An arginine on a strand of the MarR family transcriptional regulator from Leptonema illini stood at the centre of the site studied here, between a neighbouring histidine and a proline-bearing loop, with a helix alongside. The binder was an 81-residue miniprotein that faced this surface with two helices and an N-terminal loop. All structures were modelled, and every statement about binding is a prediction drawn from those models, not a measurement.

Target sequence: MIELKDFPDRQTIESFRKRFKEMDQSALEAWLALLQISAGLEEDLNRFLLERELQQSRFFILILLMRHPAGMTLSQLARGIGVSNPTMTGLVSRMERDGYVHRRDSPHSRREALVSITQEGNLLMEKTLPAHYKRISAIFSEMSKAERTQLQGLLKKIAVA

Starting binder sequence: DRSYSDDEELTEEDGRYFLRDMKHFKKEAERSLRRLEEFIASGDDNSELYKYKLEFYLANLENYKEYKNLYERYLRQRRRR

Co-folded model of the target and the binder:
Amino acid sequence: MIELKDFPDRQTIESFRKRFKEMDQSALEAWLALLQISAGLEEDLNRFLLERELQQSRFFILILLMRHPAGMTLSQLARGIGVSNPTMTGLVSRMERDGYVHRRDSPHSRREALVSITQEGNLLMEKTLPAHYKRISAIFSEMSKAERTQLQGLLKKIAVA
Amino acid sequence: DRSYSDDEELTEEDGRYFLRDMKHFKKEAERSLRRLEEFIASGDDNSELYKYKLEFYLANLENYKEYKNLYERYLRQRRRR
Repeated sequence: MIELKDFPDRQTIESFRKRFKEMDQSALEAWLALLQISAGLEEDLNRFLLERELQQSRFFILILLMRHPAGMTLSQLARGIGVSNPTMTGLVSRMERDGYVHRRDSPHSRREALVSITQEGNLLMEKTLPAHYKRISAIFSEMSKAERTQLQGLLKKIAVA
Repeated sequence: DRSYSDDEELTEEDGRYFLRDMKHFKKEAERSLRRLEEFIASGDDNSELYKYKLEFYLANLENYKEYKNLYERYLRQRRRR
């Protein structure tokens, strides 16, 4: 996926505004700031997980399965992390080979596959999650709880599709 | 609550998968129970973590029981003529 890494400074934005009257400069600046922070947060998570030899998709799949220890369907998992069913099938097959999950037919239907976390998957997440939560705390350490609540409120006002 | 029709003939392949999954969840139940016992013995008073470890054990145990029942049904069906 291609993403913009070279964000324009204010002078550049103002120059383009003179050429394109449709530009709402404050809205564009807010949009760019959000893109930049979102990309930074994603990259930070990927770096954290790479140090632990854990892919982001596996991390989120294991989190979902921890919430549902009896199991989840492939379709539920696919929806939960926003990938296609074929993509989820491939991810689960690799995770099963590596011992983190177990795939089986539902005891209620031959036509329904269920996936559950194994003890190995649980142990991996027990080692990973404390550091993950500490890292998130550090990212927001310069913001008070009141400021974090205000940020959430402002983000809810953004209309996307 | 029924996974398979009571009248449905179970195949050799069904029997292999039921046995595999029964063994898998038996092992998972034993391992998760051991980890739960270790947690209790540690004296850690985190009640939410205790609850999760218990739920994980009970989920594995329930899954074991379901595949065990299916496997035993397969064995009874196979012995009949």

Residues numbered above 100 belong to the target, and lower numbers belong to the binder unless marked otherwise. The central arginine, Arg104, was surrounded by Asp21 and Phe25 from the binder's first helix and Asn63 and Tyr67 from its second. Each variant was compared with the baseline, the best design so far, which was initially the starting sequence.

Glu28Gln + Asn63Leu left the binder much weaker in the prediction. Glu28 had rested against Thr118 and hydrogen-bonded to the Gln119 backbone, while Asn63 had hydrogen-bonded to Arg104 and the backbone of target Ala70. Glutamine removed a negative charge near Glu120, but leucine has no polar group to replace the asparagine's bonds. No reliable bound arrangement emerged, and the effects of the two substitutions could not be separated.

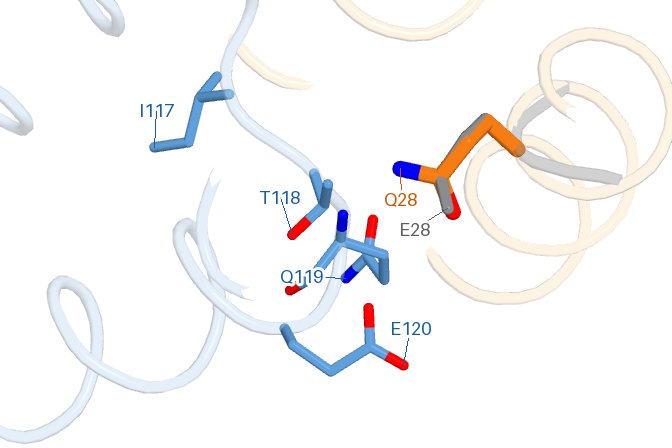
Glu28Gln overlaid on the earlier pose near Thr118, Gln119 and Glu120, with the old side chain in gray, the new one in orange and target residues in blue. Each close-up shows one of several predicted models, with close polar atoms joined by dashes; the text follows the consensus of the predictions, so the two can differ.

Next to the baseline, the Arg2Gln + Tyr67Asp variant was predicted to bind far worse. Arg2, in the N-terminal loop, had only grazed His108. Tyr67 had lain against Arg104 and Pro107 and hydrogen-bonded to Arg104 and the Asp105 backbone. The variant could not be placed with confidence. Losing the tyrosine was the likelier cause, since aspartate, although complementary to arginine in charge, lacks the ring's reach and surface.

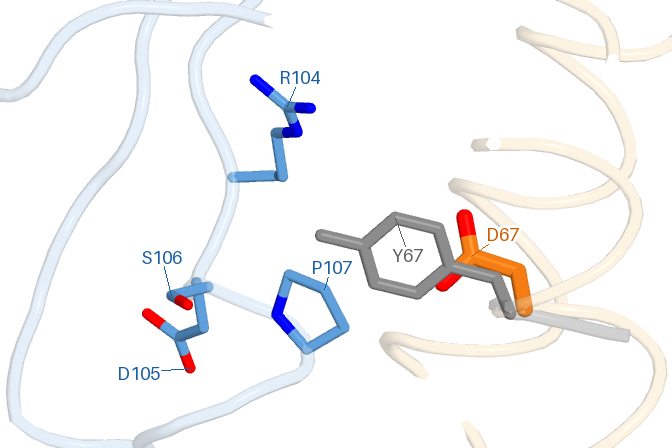
Tyr67Asp overlaid on the earlier pose beside Arg104, Asp105 and Pro107.

The Tyr4Met + Phe25Tyr variant was expected to bind much more weakly than the baseline. Tyr25 kept the phenylalanine's packing on His102 and Arg104 and added hydrogen bonds to Arg104 and Ser116. However, Met4 gave up the loop tyrosine's contacts with Pro107 and Arg110. Asn63 also lost its bond to target Ala70, and Tyr67 came away from Pro107, suggesting that the new bonds came with a poorer overall fit.

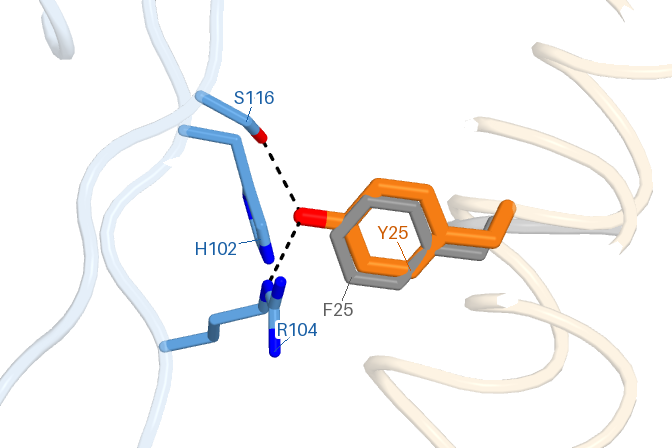
Phe25Tyr beside His102, Arg104 and Ser116.

With Asp14Thr + Tyr17Lys + Glu66Arg, the modelled binder held the target more firmly. In the first helix, Tyr17 had made no lasting contact, whereas Lys17 formed a salt bridge with Asp105. Thr14 gave up the aspartate's salt bridge to Arg110, Arg66 only brushed Pro107 where the glutamate had packed, and Leu70 left that proline. The new charge pair was the most plausible source of the gain, although it was not tested alone. This variant became the baseline.

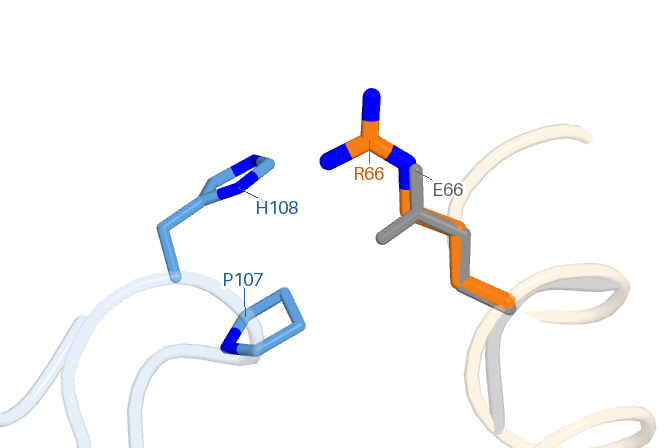
Glu66Arg near Pro107 and His108.

Variant Thr14Asp + Arg31Leu behaved in the model as an improved binder. Returning to Asp14 restored the Arg110 salt bridge, now alongside the one made by Lys17, and Leu70 regained Pro107. Further along the first helix, Leu31 kept the arginine's packing on Gln119 but lost its salt bridge to Glu120. Engaging both charged residues of the target's strand and loop may have outweighed that loss. Both substitutions were carried into the new baseline.

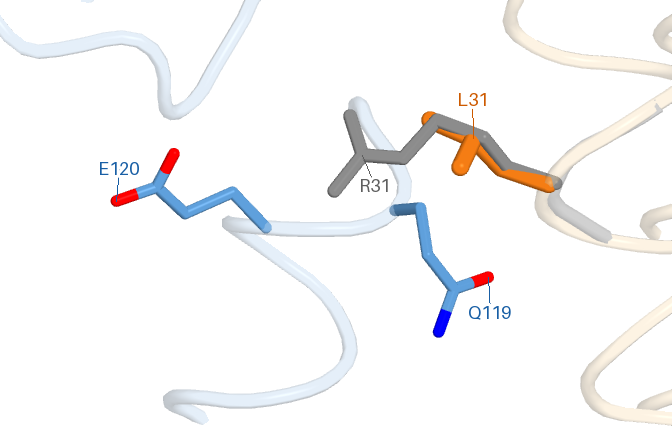
Arg31Leu beside Gln119 and Glu120.

Asp14Glu + Phe25Trp left the binder far weaker by prediction. Both replacements kept their partners: Glu14 paired with Arg110, and Trp25 lay against His102, Arg104 and Ser116. The N-terminal loop even gained hydrogen bonds, but Asp21 stopped packing on Arg104, and Ala59 lost target Pro69 and Ala70. The larger side chains may have nudged the helices out of place, though the contacts did not fully explain so large a drop.

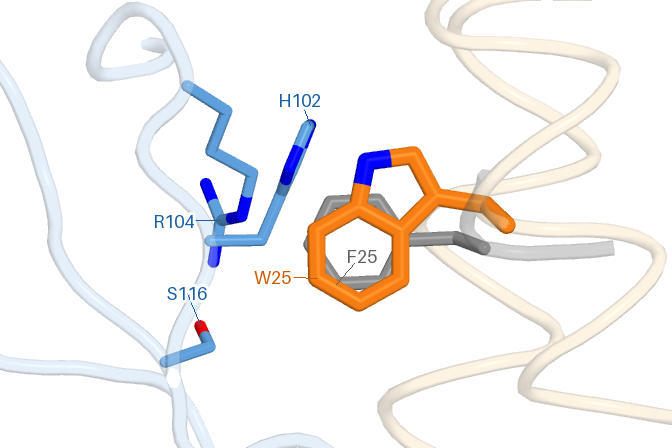
Phe25Trp against His102, Arg104 and Ser116.

Relative to the baseline, the Gly15Phe + His24Phe + Arg66Tyr variant was computed to bind worse. Position 15 stayed clear of the target, Phe24 added Thr118 to the histidine's contact with His102, and Tyr66 packed on Pro107 as Arg66 did in this baseline. Meanwhile, the Asp14 salt bridge disappeared, as did the packing of Asp21 on Arg104 and of Phe25 on Ser116. The added aromatic surface apparently did not compensate.

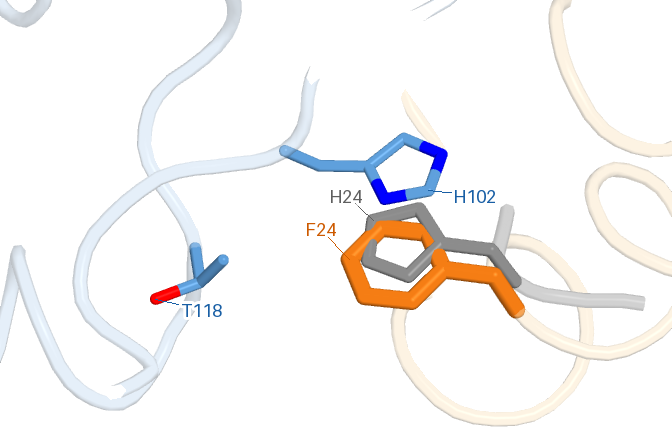
His24Phe beside His102 and Thr118.

The Arg2Asp + Glu9Ile + Asn63Leu variant was expected to bind more weakly than the baseline. In the loop, position 2 lost a backbone hydrogen bond to His108, and position 9 lost a marginal contact with Arg110. Leu63 still touched Arg104 and target Ala70, but without the asparagine's hydrogen bonds, and Phe25, Ala59 and Leu70 each shed some packing. As with the earlier Leu63 variant, the result was consistent with a preference for a polar group here.

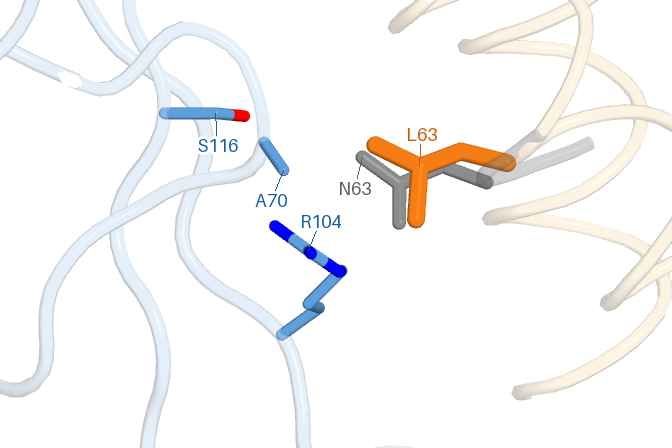
Asn63Leu among target Ala70, Arg104 and Ser116.

With Lys17Tyr + His24Ser + Arg66Trp, the binder was predicted to hold the target far less firmly. The substitutions removed the charge that paired with Asp105, took away the ring lying on His102 and put a bulky indole at the position facing Pro107. The model found no dependable pose. Because the starting design had docked with Tyr17, that reversion alone seemed an insufficient explanation.

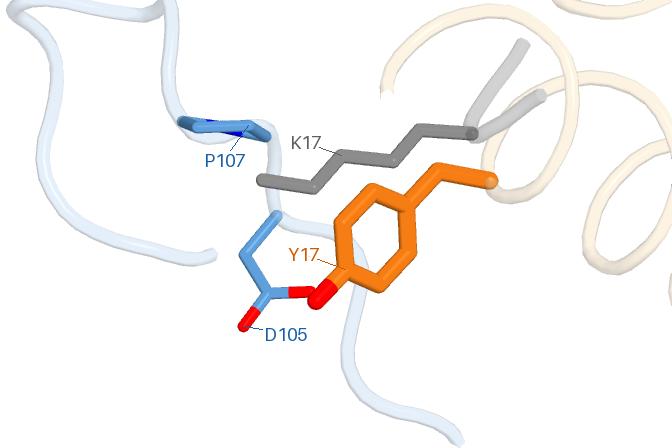
Lys17Tyr near Asp105 and Pro107.

Variant Glu28Ala + Arg35Gln behaved as a compromised binder in the calculation. Both positions faced the stretch from Thr118 into the target's helix. Ala28 lost the glutamate's packing on Thr118 and its bond to the Gln119 backbone, and Gln35 only skimmed Gln119 and Leu123, on which the arginine had rested. Phe56 also lost Thr118. The shorter side chains probably could not span the gap.

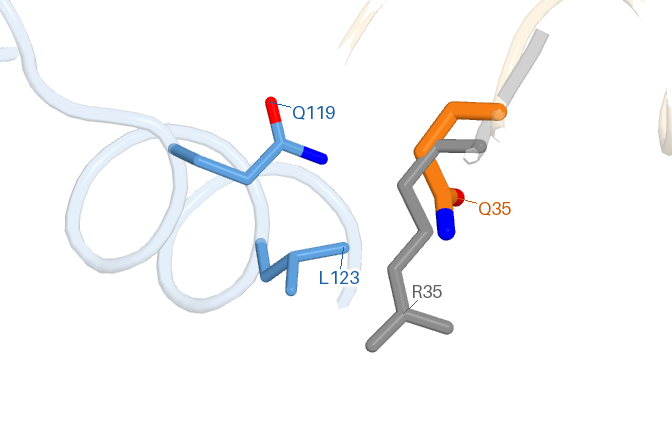
Arg35Gln beside Gln119 and Leu123.

Glu8Arg + Phe25Lys left the binder with much weaker predicted binding, and its position on the target was uncertain. Glu8 had formed a salt bridge with Arg110, and Phe25 had covered His102, Arg104 and Ser116. Each substitution put a positive charge at a position facing a target arginine, so repulsion and the loss of the ring were both plausible causes.

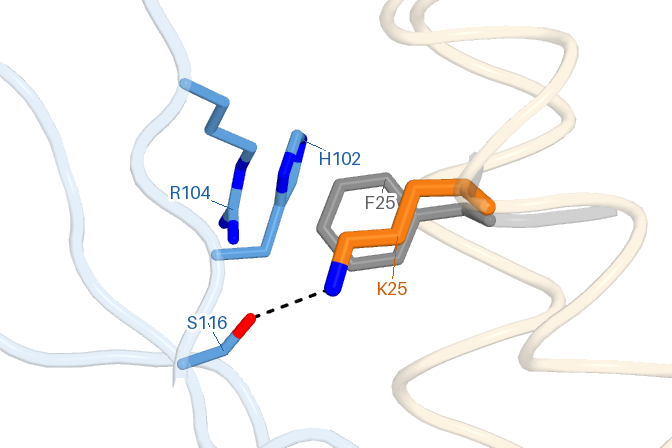
Phe25Lys near His102, Arg104 and Ser116.

Against the baseline, the Phe56Thr + Tyr67Leu variant was modelled as binding worse. Phe56, in the second helix, had packed on Ile117, Thr118, Gln119 and Asn122, whereas the small threonine merely grazed Asn122 and target Pro69. Leu67 scarcely reached Arg104 and made none of the tyrosine's hydrogen bonds, and Leu70 lost Pro107. Removing both rings presumably left this helix with too little contact surface.

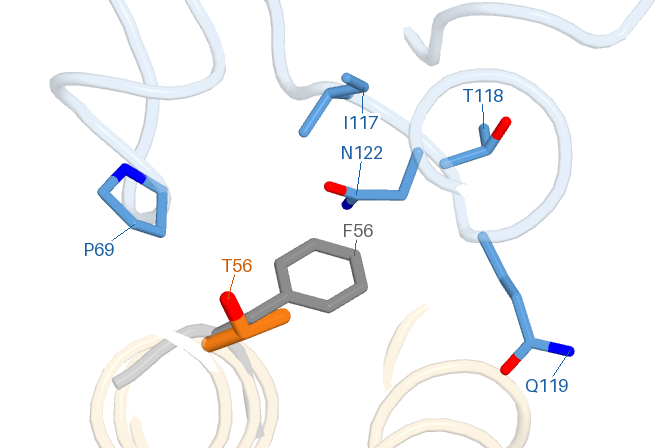
Phe56Thr among target Pro69, Ile117, Thr118, Gln119 and Asn122.

The Arg2His + Leu31Ser variant was expected to bind about as tightly as the baseline. His2 traded the backbone bond to His108 for glancing contacts with His108, Ser109 and Arg111, and Ser31 still packed on Gln119. Both positions therefore appeared tolerant, and leucine's hydrophobic bulk seemed unnecessary at position 31. The baseline was retained.

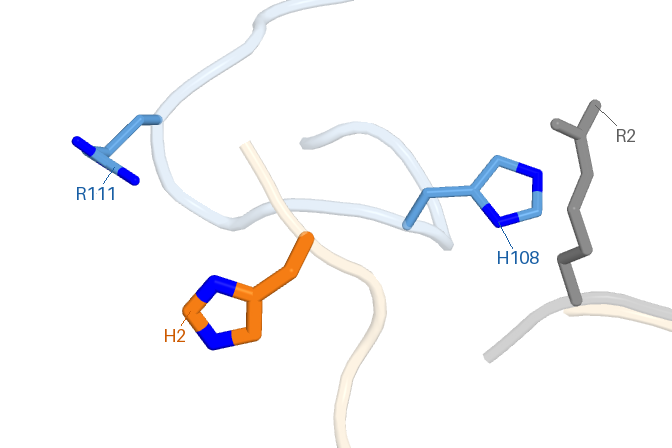
Arg2His near His108 and Arg111, with the old binder overlaid on the new pose.

With Tyr52Phe + Tyr67Arg, the binder held the target much less firmly in the prediction, and no trustworthy pose was obtained. Tyr52 had packed on target Met66 and Asn122 and hydrogen-bonded to the latter, a bond that phenylalanine cannot make. Arg67 replaced the ring lying on Arg104 with a like charge. Every variant lacking Tyr67 had now fared worse, although each carried a second substitution.

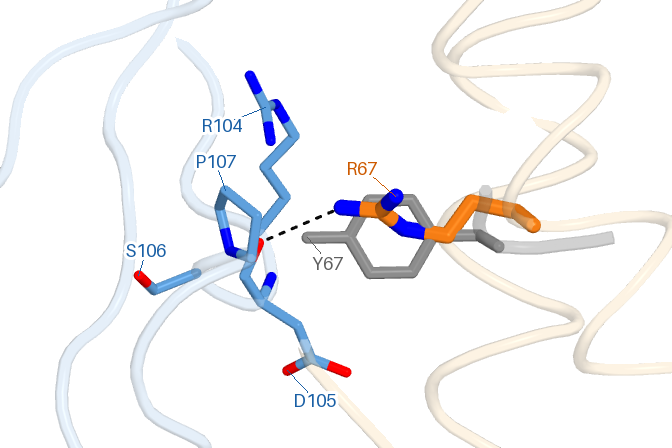
Tyr67Arg overlaid on the earlier pose beside Arg104, Asp105 and Pro107.

Variant Asp14Tyr + His24Glu + Lys53His behaved as a severely compromised binder in the model. Tyr14 packed on Arg110 in place of a salt bridge, His53 barely reached Glu126, with which the lysine had paired, and Glu24 stayed against His102. Arg35 picked up a salt bridge to Glu126 and Ser3 engaged His108, but Phe25, Glu55 and Phe56 lost packing on Ser116, target Pro69 and Ile117, respectively. The gains at the edges apparently did not offset the lost charge pairs and looser centre.

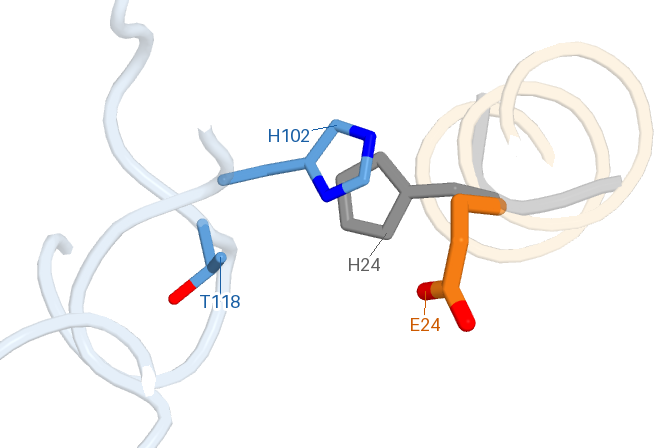
His24Glu beside His102 and Thr118.

The best design overall was the baseline established by Thr14Asp + Arg31Leu. It differed from the start by Tyr17Lys + Arg31Leu + Glu66Arg, had a confidently modelled interface and was predicted to bind far better than the starting design.

Final binder sequence: DRSYSDDEELTEEDGRKFLRDMKHFKKEAELSLRRLEEFIASGDDNSELYKYKLEFYLANLENYKRYKNLYERYLRQRRRR

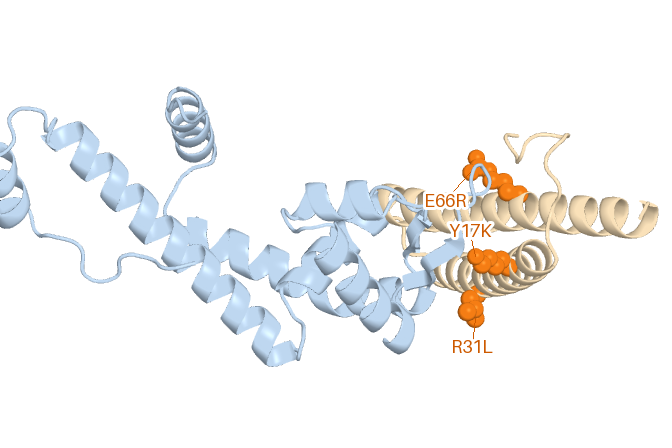
The final complex, with the target in pale blue, the binder in pale orange and the side chains that differ from the start as orange spheres.

Although no substitution was tested alone, the predictions favored a binder that surrounded Arg104 with aromatic rings and hydrogen-bonding groups: Phe25, Tyr67 and Asn63, with Asp21 and His24 engaging the nearby His102. They favored complementary charges around this centre, namely Lys17 for Asp105, Glu8 and Asp14 for Arg110, and Lys53 for Glu126. The target's helix was best served by aromatic side chains at positions 52 and 56 and long ones at 28 and 35, and Pro107 by the packing of Tyr4 and Tyr67. Positions 2 and 31 allowed some freedom. The changes to avoid, on these predictions, were removing the aromatic anchors, enlarging Phe25, making position 63 nonpolar, placing positive charges opposite the target's arginines, and adding local contacts at the expense of the fit elsewhere.